A glutamate at the head of a short helix stood out in this site, offering its charge just beyond a hydrophobic stretch of loop. It belonged to the target, UPF0235 protein HND53_08985 from Pseudomonadota, and the binder was an antibody Fv. All structures and binding effects described here were computed, not measured.

Target sequence: MSFYDWQDKNLLLKLHVQPRAKENSIVGIYNDNLKLKIKSPPVENKANKEIASYLAKEFSVTKSNVELISGQLNRDKKFLVKGVNVLPEWFKDLTE

Starting Fv: VH: QVQLVQSGAELKKPGSSVKVSCKASGYDFTGYSMNWVKQAPGQGLEWIGRIYPKLNSIHYNQDFKDKATLTVDKSTNTAYMELSSLRSEDTAVYYCARGGGYGLDDWGQGTLVTVSS VL: DIQMTQSPSTLSASVGDRVTITCKASENIYSFLSWYQQKPGKAPKLLIYGASTLQTGVPSRFSGSGSGTDFTLTISSLQPDDFATYYCGQDFGTPLTFGQGTKVEVK

The two are predicted to dock like this:
Amino acid sequence: MSFYDWQDKNLLLKLHVQPRAKENSIVGIYNDNLKLKIKSPPVENKANKEIASYLAKEFSVTKSNVELISGQLNRDKKFLVKGVNVLPEWFKDLTE
Amino acid sequence: QVQLVQSGAELKKPGSSVKVSCKASGYDFTGYSMNWVKQAPGQGLEWIGRIYPKLNSIHYNQDFKDKATLTVDKSTNTAYMELSSLRSEDTAVYYCARGGGYGLDDWGQGTLVTVSS
Amino acid sequence: DIQMTQSPSTLSASVGDRVTITCKASENIYSFLSWYQQKPGKAPKLLIYGASTLQTGVPSRFSGSGSGTDFTLTISSLQPDDFATYYCGQDFGTPLTFGQGTKVEVK
């Protein structure tokens, strides 16, 4: 199973989130999800906002173009990144 | 400021090998891929492959899989490409180029490899 | 592999002309197309990435447009420094592939 799905110009990402990390980073693939370490504690609103900001920076989109789709209270989350026109090196590396 | 400085031109005989270096400075070496591109005389650009040091991964153009070997030395921020079993059609300028999600945004000056008997 | 086809192969133009170069991908590459400029004896230089985003330091007379399979590089008013060969390249699929190039030369 792939951690991503293209929906026209939008990219759906399936994440496995590890909170309380020293820094935000993409670690690799875990159980067919993109494993993301985040600094935020596992307080749902903070973690979800920090993930959205991180993804917005990585894909060079505004934060309003990053939308939580599912998994508000779950470590396994889905985010939609809208209007993607650059791909981070880790994305290209993991999807080859 | 990003700099990629390649090793100098090489004149090689058929059947030998060559190792081209690309020393990087001015950025976080492990956070970007290092790509290699061939340009034969009077020809266009052909991607050889890339190495992504952060994940220790290497991807080759199938056409170069048995020709090129890509490595890095993280301690010196240097990428290497070795070409084996050189033939006359391997005569080209070889470029290293950084990839960071924004195309190939910084290029080395190129290394001419000439293969002649 | 994704094939990139540029047109024209050669273009004769004068300083001040509007220059248009096209690039067609053999399959959908969304917006993951870059444009490069190369002068004789020099490495290629990135001009545009993401189909339409200007690389830092590139003059605003350069612009890019398109998505999907059809892309265009435009130089609004050609300058002496712009006589060069231009390549499109895609980094959506592996291997990365380039168009065959368009040489822009003095009329």
């Amino acid at each position: 199973m792939s951690f991503y799905d293209w929906q026209d110009k939008n990219l759906l990402l399936k994440l496995h989130v590890q909170p309380r990390a020293k820094e935000n980073s993409i670690v690799g693939i875990y159980n067919d999800n993109l494993k993301l370490k985040i600094k935020s504690p596992p307080v749902e609103n903070k973690a979800n906002k920090e993930i959205a900001s991180y993804l917005a920076k990585e894909f060079s989109v505004t934060k309003s173009n990053v939308e939580l789709i599912s998994g508000q209270l779950n470590r396994d989350k889905k985010f939609l990144v809208k209007g993607v026109n650059v791909l981070p090196e880790w994305f290209k590396d993991l999807t080859e | 400021q990003v700099q990629l400085v390649q090793s100098g031109a090489e004149l090689k005989k058929p059947g030998s090998s060559v190792k081209v270096s690309c020393k990087a400075s001015g950025y976080d070496f492990t956070g970007y891929s290092m790509n290699w591109v061939k340009q034969a005389p009077g020809q266009g650009l052909e991607w050889i492959g890339r190495i992504y040091p952060k994940l220790n991964s290497i991807h080759y153009n199938q056409d170069f899989k048995d020709k090129a070997t890509l490595t890095v030395d993280k301690s010196t921020n240097t990428a290497y490409m070795e070409l084996s079993s050189l033939r006359s059609e391997d005569t080209a300028v070889y470029y290293c180029a950084r990839g960071g999600g924004y195309g190939l945004d910084d290029w080395g000056q190129g290394t001419l490899v000439t293969v002649s008997s | 592999d994704i094939q990139m086809t540029q047109s024209p192969s050669t273009l004769s133009a004068s300083v001040g002309d509007r220059v248009t170069i096209t690039c067609k991908a053999s399959e959908n590459i969304y917006s993951f197309l870059s444009w490069y400029q190369q002068k004789p004896g020099k490495a290629p230089k990135l001009l545009i990435y993401g189909a339409s985003t200007l690389q830092t330091g590139v003059p605003s007379r350069f612009s890019g447009s398109g998505s999907g399979t059809d892309f265009t590089l435009t130089i609004s008013s050609l300058q002496p420094d712009d006589f060069a060969t231009y390549y499109c390249g895609q980094d959506f699929g592996t291997p990365l592939t380039f168009g065959q190039g368009t040489k822009v030369e003095v009329k």

Numbering runs sequentially along each chain, and binder residues carry the prefix VH or VL. In the starting model, VH covered that glutamate, target E89, and its helix through L94. VL lay against target W6, D8 and the V84 to L87 stretch, and also reached K92 and E96. Each round was compared with the baseline, the best design up to that point.

Round 1 tested VH G101->F in CDR-H3, where the glycine backbone had hydrogen-bonded to target E89. The modelled interface deteriorated, and the variant could not be placed on the target with confidence. A rigid aromatic ring may have been too bulky for this spot, and the starting design remained the baseline.

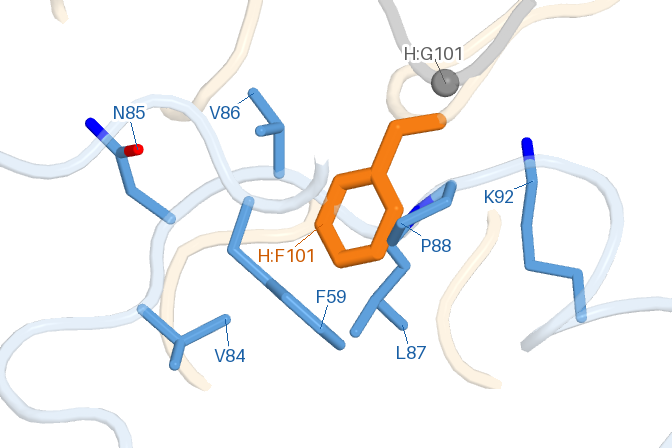
VH G101->F laid onto the earlier pose near target V86, L87, P88 and K92, with the old side chain gray, the new one orange and target residues blue. Dashes in these pictures mark polar contacts in a single prediction; some don't hold up in repeat predictions, and the text doesn't count them.

In round 2, VH S33->D replaced a CDR-H1 serine that touched target E89 and hydrogen-bonded to it. The replacement was computed to be unfavorable and was dropped. No reliable pose emerged, but the chemistry suggested a cause: a hydroxyl can donate a hydrogen bond to glutamate, whereas aspartate brings a repelling negative charge.

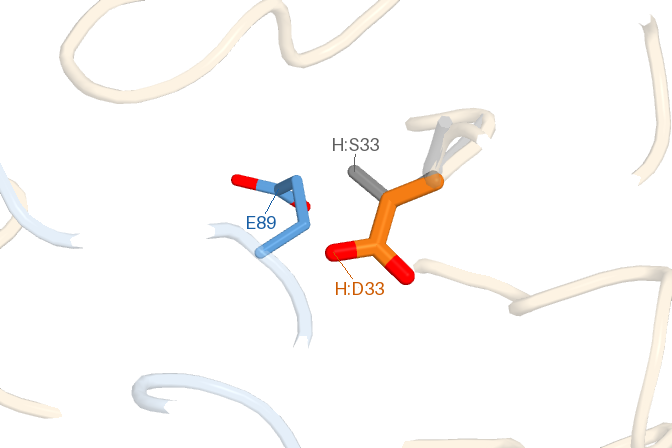
VH S33->D laid onto the earlier pose beside target E89.

Round 3 combined VH G99->T / VL F32->T. The CDR-H3 glycine had only grazed target E89, while the CDR-L1 phenylalanine lay against target W6 and V84 through L87. The pair was predicted to diminish binding and was not kept. The binding mode became uncertain. Crowding in CDR-H3 or lost hydrophobic cover in CDR-L1 could each have been responsible.

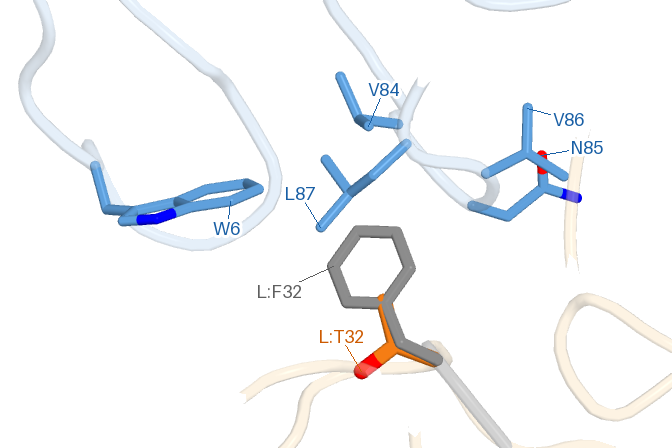
VL F32->T laid onto the earlier pose near target W6 and V84 through L87.

Round 4 tried VH G101->K, again replacing the glycine whose backbone bonded to target E89. The modelled interface improved greatly, and this design became the baseline. The lysine rested against target V86 and hydrogen-bonded to S60 and the backbone of K57 and E58. Nearby, VH G100 gained a backbone hydrogen bond to target K92, and a like-charge approach between VH R50 and K92 disappeared. An amino group suits the exposed carbonyls at the end of a helix, but the gain may also have come from an unbranched side chain settling the loop against V86.

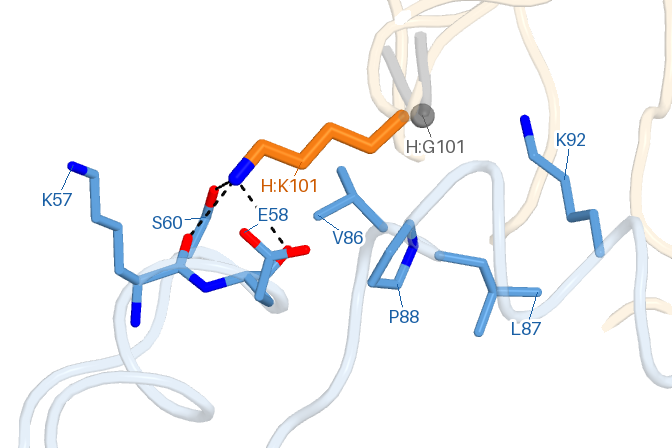
VH G101->K among target K57, E58, S60 and V86.

Round 5 made the replacement VH K101->L, exchanging the lysine that linked target K57, E58, S60 and V86. Predicted binding diminished sharply, so lysine stayed. Leucine lay against target V86, L87 and P88 and made none of the hydrogen bonds. VH S33 also lost its packing against target E89, and VH L55 its contact with W90. The branched bulk probably displaced the neighboring loops.

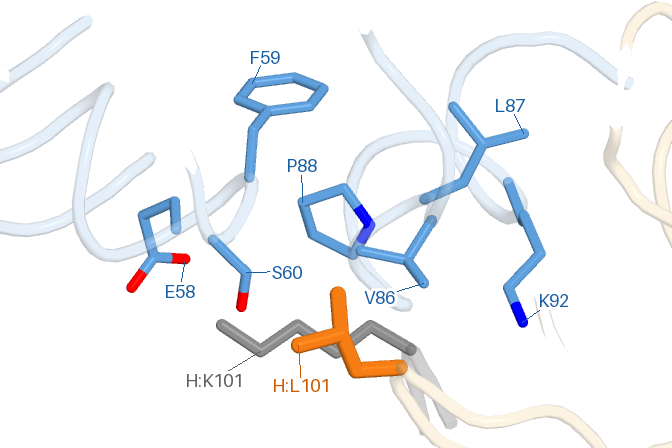
VH K101->L near target S60, V86, L87 and P88.

In CDR-H2, round 6 examined VH H59->M. The histidine had hydrogen-bonded to target D93 and leaned on E96. This change was computed to be unfavorable and was set aside. Methionine kept the E96 contact but had no donor for D93, and VL T94 lost its packing against target E96. This acidic patch seemed to prefer a polar partner.

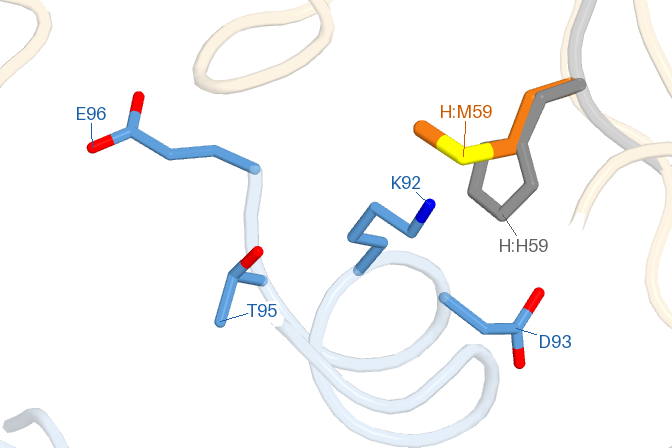
VH H59->M beside target D93 and E96.

Round 7 paired VH L55->I / VL S31->V. The CDR-H2 leucine had nestled among target V27, W90, D93 and L94, and the CDR-L1 serine had hydrogen-bonded to target N85. The modelled interface deteriorated severely, leaving the baseline in place. Isoleucine merely brushed D93, and valine touched N85 without a hydrogen bond. Branching closer to the backbone may have kept isoleucine out of the hydrophobic patch, although the lost serine bond could equally have mattered.

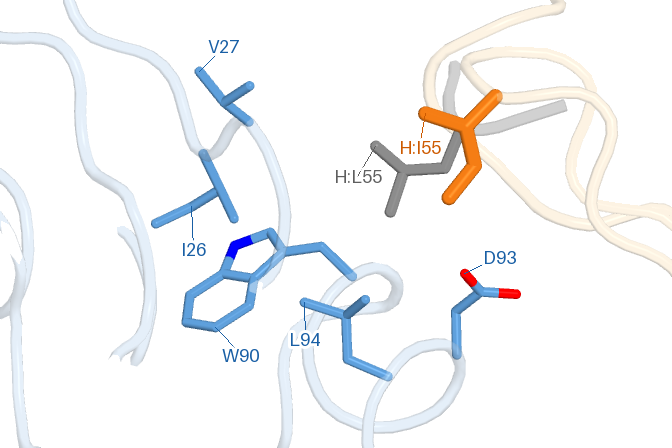
VH L55->I near target V27, W90, D93 and L94.

Round 8 introduced VH S57->T / VH G99->I. The CDR-H2 serine had hydrogen-bonded to target D93, and the glycine had made only glancing contact with E89. The combination was computed to be strongly unfavorable, gave no dependable pose and was discarded. As in round 3, a beta-branched residue at VH 99 accompanied a loss, hinting at limited room, but neither round changed that position alone.

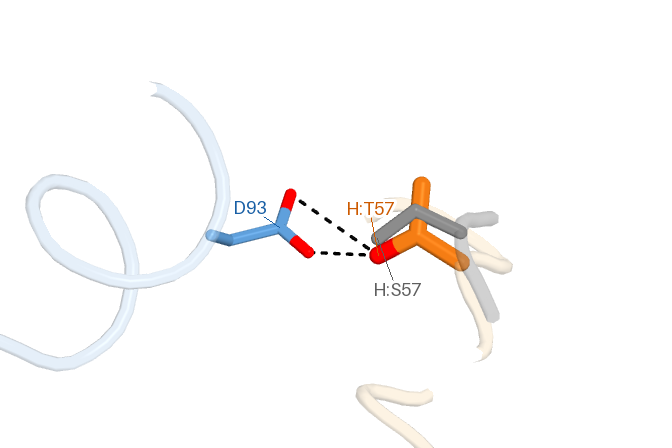
VH S57->T beside target D93.

Round 9 changed the same serine by itself, with VH S57->G removing the hydroxyl that bonded to target D93. Predicted binding was essentially unchanged, and the baseline stood. Glycine scarcely reached D93, and VH R50 again came close to target K92. The serine's bond appeared dispensable, perhaps because VH H59 also served D93.

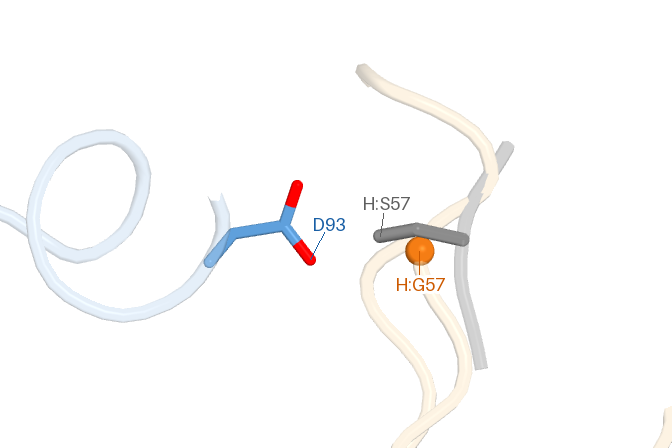
VH S57->G beside target D93.

Round 10 joined VH K101->S / VL T94->S. The lysine had bonded to target K57, E58 and S60 while touching V86, and the CDR-L3 threonine had rested on target E96. Together they were predicted to diminish binding, and neither was retained. VH S101 kept only the V86 contact, whereas VL S94 kept its E96 contact and added a hydrogen bond to it. The shorter reach at VH 101 was a possible cause, but the two effects could not be separated.

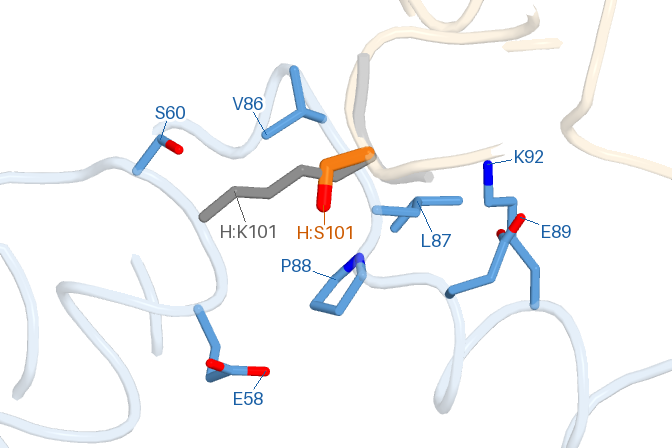
VH K101->S near target E58, S60 and V86.

Round 11 moved to CDR-L2 with VL G50->R, at a glycine that lightly touched target N85. The modelled interface deteriorated markedly, so glycine was kept. Arginine pressed against target N85 and V86, and the VH contacts shifted. VH Y52 and VH L55 both lost target W90, VH S33 traded packing for a backbone bond to E89, and VH Y52 and VH R50 approached K92. The large side chain probably tilted the Fv away from the tryptophan.

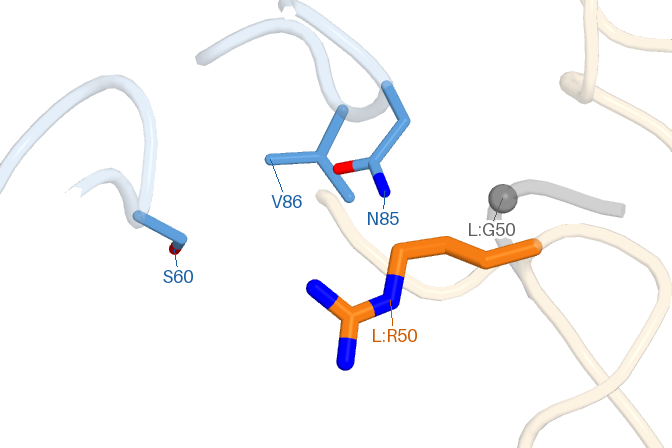
VL G50->R near target S60, N85 and V86.

Round 12 tested VL F32->I / VL T94->K. The phenylalanine had covered target W6 and V84 through L87, and the threonine had lain against E96. The pair was predicted to boost binding and became the new baseline. Isoleucine held on to target N85, V86 and L87 but gave up W6 and V84. Lysine hydrogen-bonded to the backbone of target K92 and T95, and its own backbone bonded to that of E96.

Elsewhere, VH R50 gained a salt bridge to target E89, while VH H59 lost its packing against E96. Like charges also drew close, VH R50 to target K92 and VL D91 to target E89. Lysine's hold on the end of the helix and the new salt bridge plausibly outweighed these costs, though neither replacement could be credited individually.

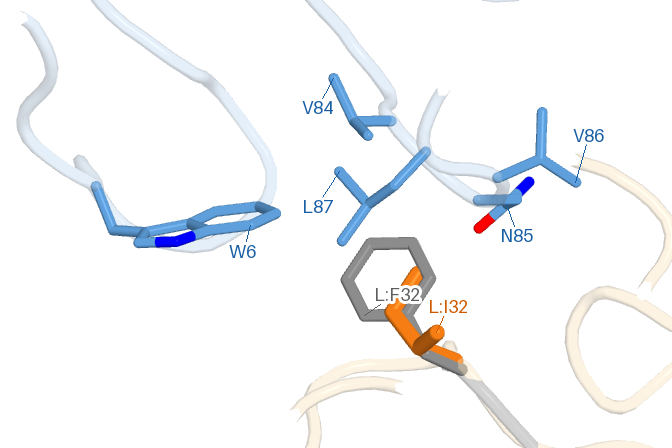
VL F32->I near target W6 and V84 through L87.

Round 13 tried VL G93->K in CDR-L3, where glycine had skimmed target E96. The replacement was computed to be neutral and was not adopted. Lysine lay against E96 without forming a salt bridge, so proximity to an acidic residue apparently was not enough.

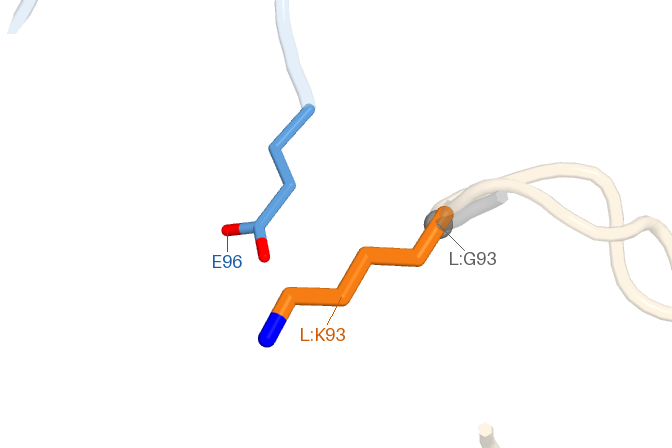
VL G93->K beside target E96.

In round 14, VH G100->S altered the CDR-H3 glycine whose backbone bonded to target E89 and K92. The modelled interface was about as good as before, and the baseline was retained. Serine kept only the K92 bond, and target E89 also lost its packing with VH S33 and its salt bridge with VH R50. The contacts did not explain why these losses cost so little.

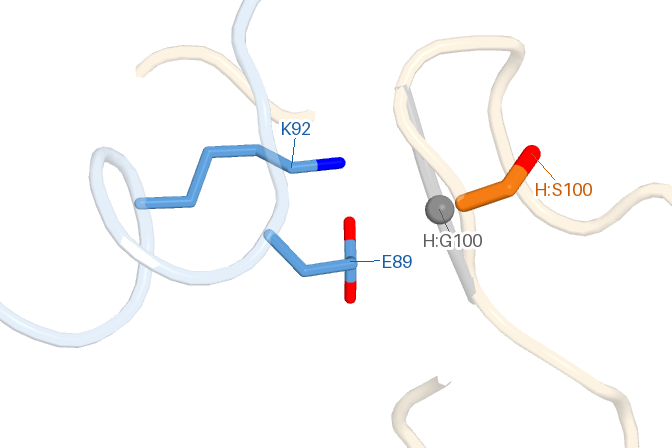
VH G100->S near target E89 and K92.

Round 15 combined VH Y32->H / VL G93->K. The CDR-H1 tyrosine had no persistent target contact, and the glycine sat at the fringe of target E96. Predicted binding held level, so neither was carried forward. Histidine just reached target E89, lysine again lay on E96, and VH S33 exchanged packing for a backbone bond to E89. The like-charge approaches of VH R50 and VL D91 disappeared without evident benefit, suggesting they had been mild.

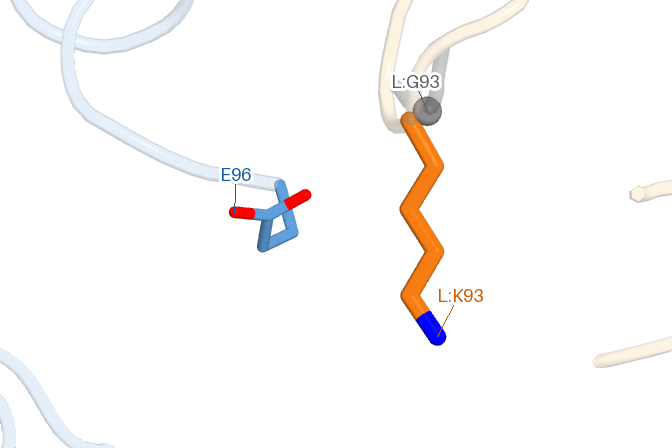
VL G93->K, from the paired replacement, beside target E96.

Round 16 made VH G31->D at a CDR-H1 position with no lasting target contact. The computed effect was negligible, and the baseline stayed. Aspartate made no lasting contact either, and its charge presumably faced solvent.

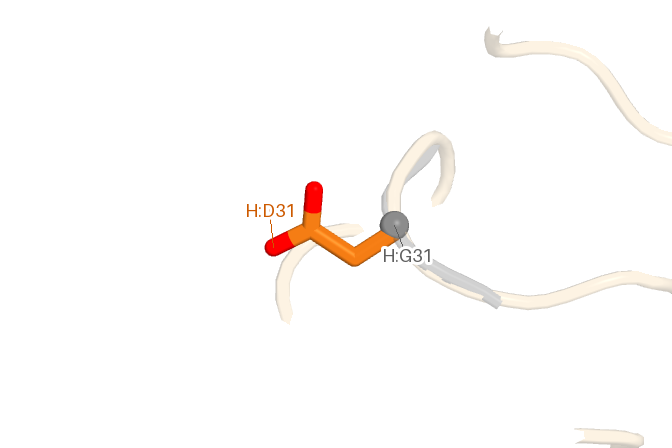
VH G31->D, with no target residue close enough to be drawn.

Round 17 paired VH I58->V / VH K101->A. The CDR-H2 isoleucine had no stable target contact, while the lysine bonded to target K57, E58 and S60 and touched V86. The modelled interface neither improved nor deteriorated appreciably, and the baseline was kept. Valine stayed clear of the target, and alanine retained only the V86 contact. The lysine's hydrogen bonds thus seemed not to be essential in this background, although the accompanying valine complicated the comparison. The contacts did not explain why alanine fared differently from the serine of round 10, which had another baseline and partner.

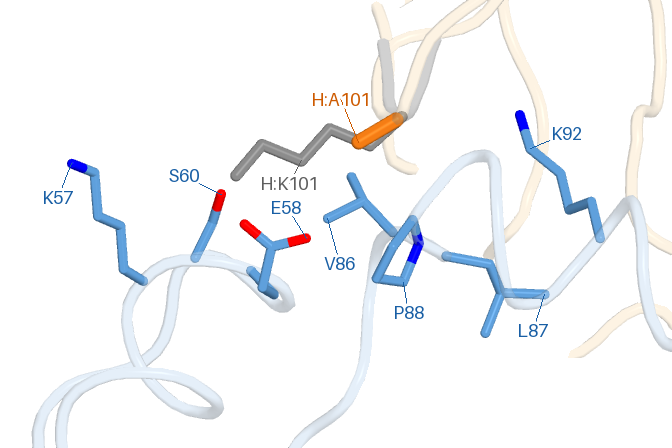
VH K101->A near target K57, E58, S60 and V86.

The best design was the baseline established in round 12, carrying VH G101->K / VL F32->I / VL T94->K. Its interface was modelled with confidence, and its predicted binding was far better than at the start.

Final Fv: VH: QVQLVQSGAELKKPGSSVKVSCKASGYDFTGYSMNWVKQAPGQGLEWIGRIYPKLNSIHYNQDFKDKATLTVDKSTNTAYMELSSLRSEDTAVYYCARGGKYGLDDWGQGTLVTVSS VL: DIQMTQSPSTLSASVGDRVTITCKASENIYSILSWYQQKPGKAPKLLIYGASTLQTGVPSRFSGSGSGTDFTLTISSLQPDDFATYYCGQDFGKPLTFGQGTKVEVK

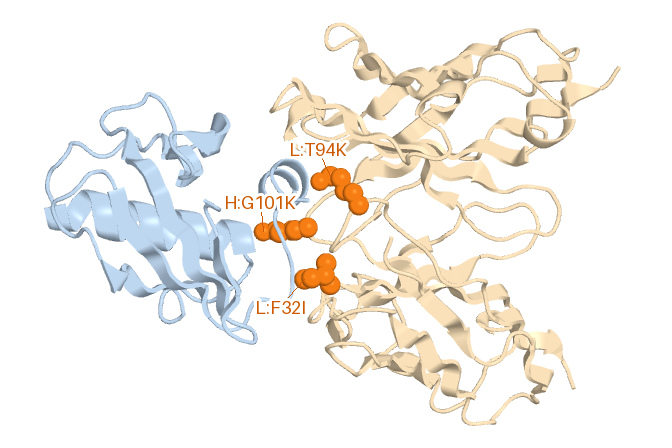
The whole final complex, with the target pale blue, the binder pale orange and the side chains that differ from the start shown as orange spheres.

For this target, the predictions favored polar partners along the E89 helix: a hydroxyl at VH 33 for E89, and histidine at VH 59 for D93. The best model also paired VH R50 with target E89 and VL D91 with target K92. Its hydrophobic contacts came from VH Y52 and VH L55 around target W90, and from VL Y30 and VL F92 on target W6. Lysine at VH 101, lying across target V86 toward K57, E58 and S60, gave the largest predicted gain, though alanine was later tolerated in a pair. Isoleucine at VL 32 and lysine at VL 94 were favored together, covering target N85 to L87 and bonding to the backbone near the chain's end.

The predictions disfavored an acid at VH 33, phenylalanine or leucine at VH 101, methionine at VH 59 and arginine at VL 50. Beta-branched residues at VH 55, VH 99 and VL 31 were suspect, but appeared only in combinations. VH 31, VH 57, VH 100 and VL 93 accepted the single replacements tried with little computed effect.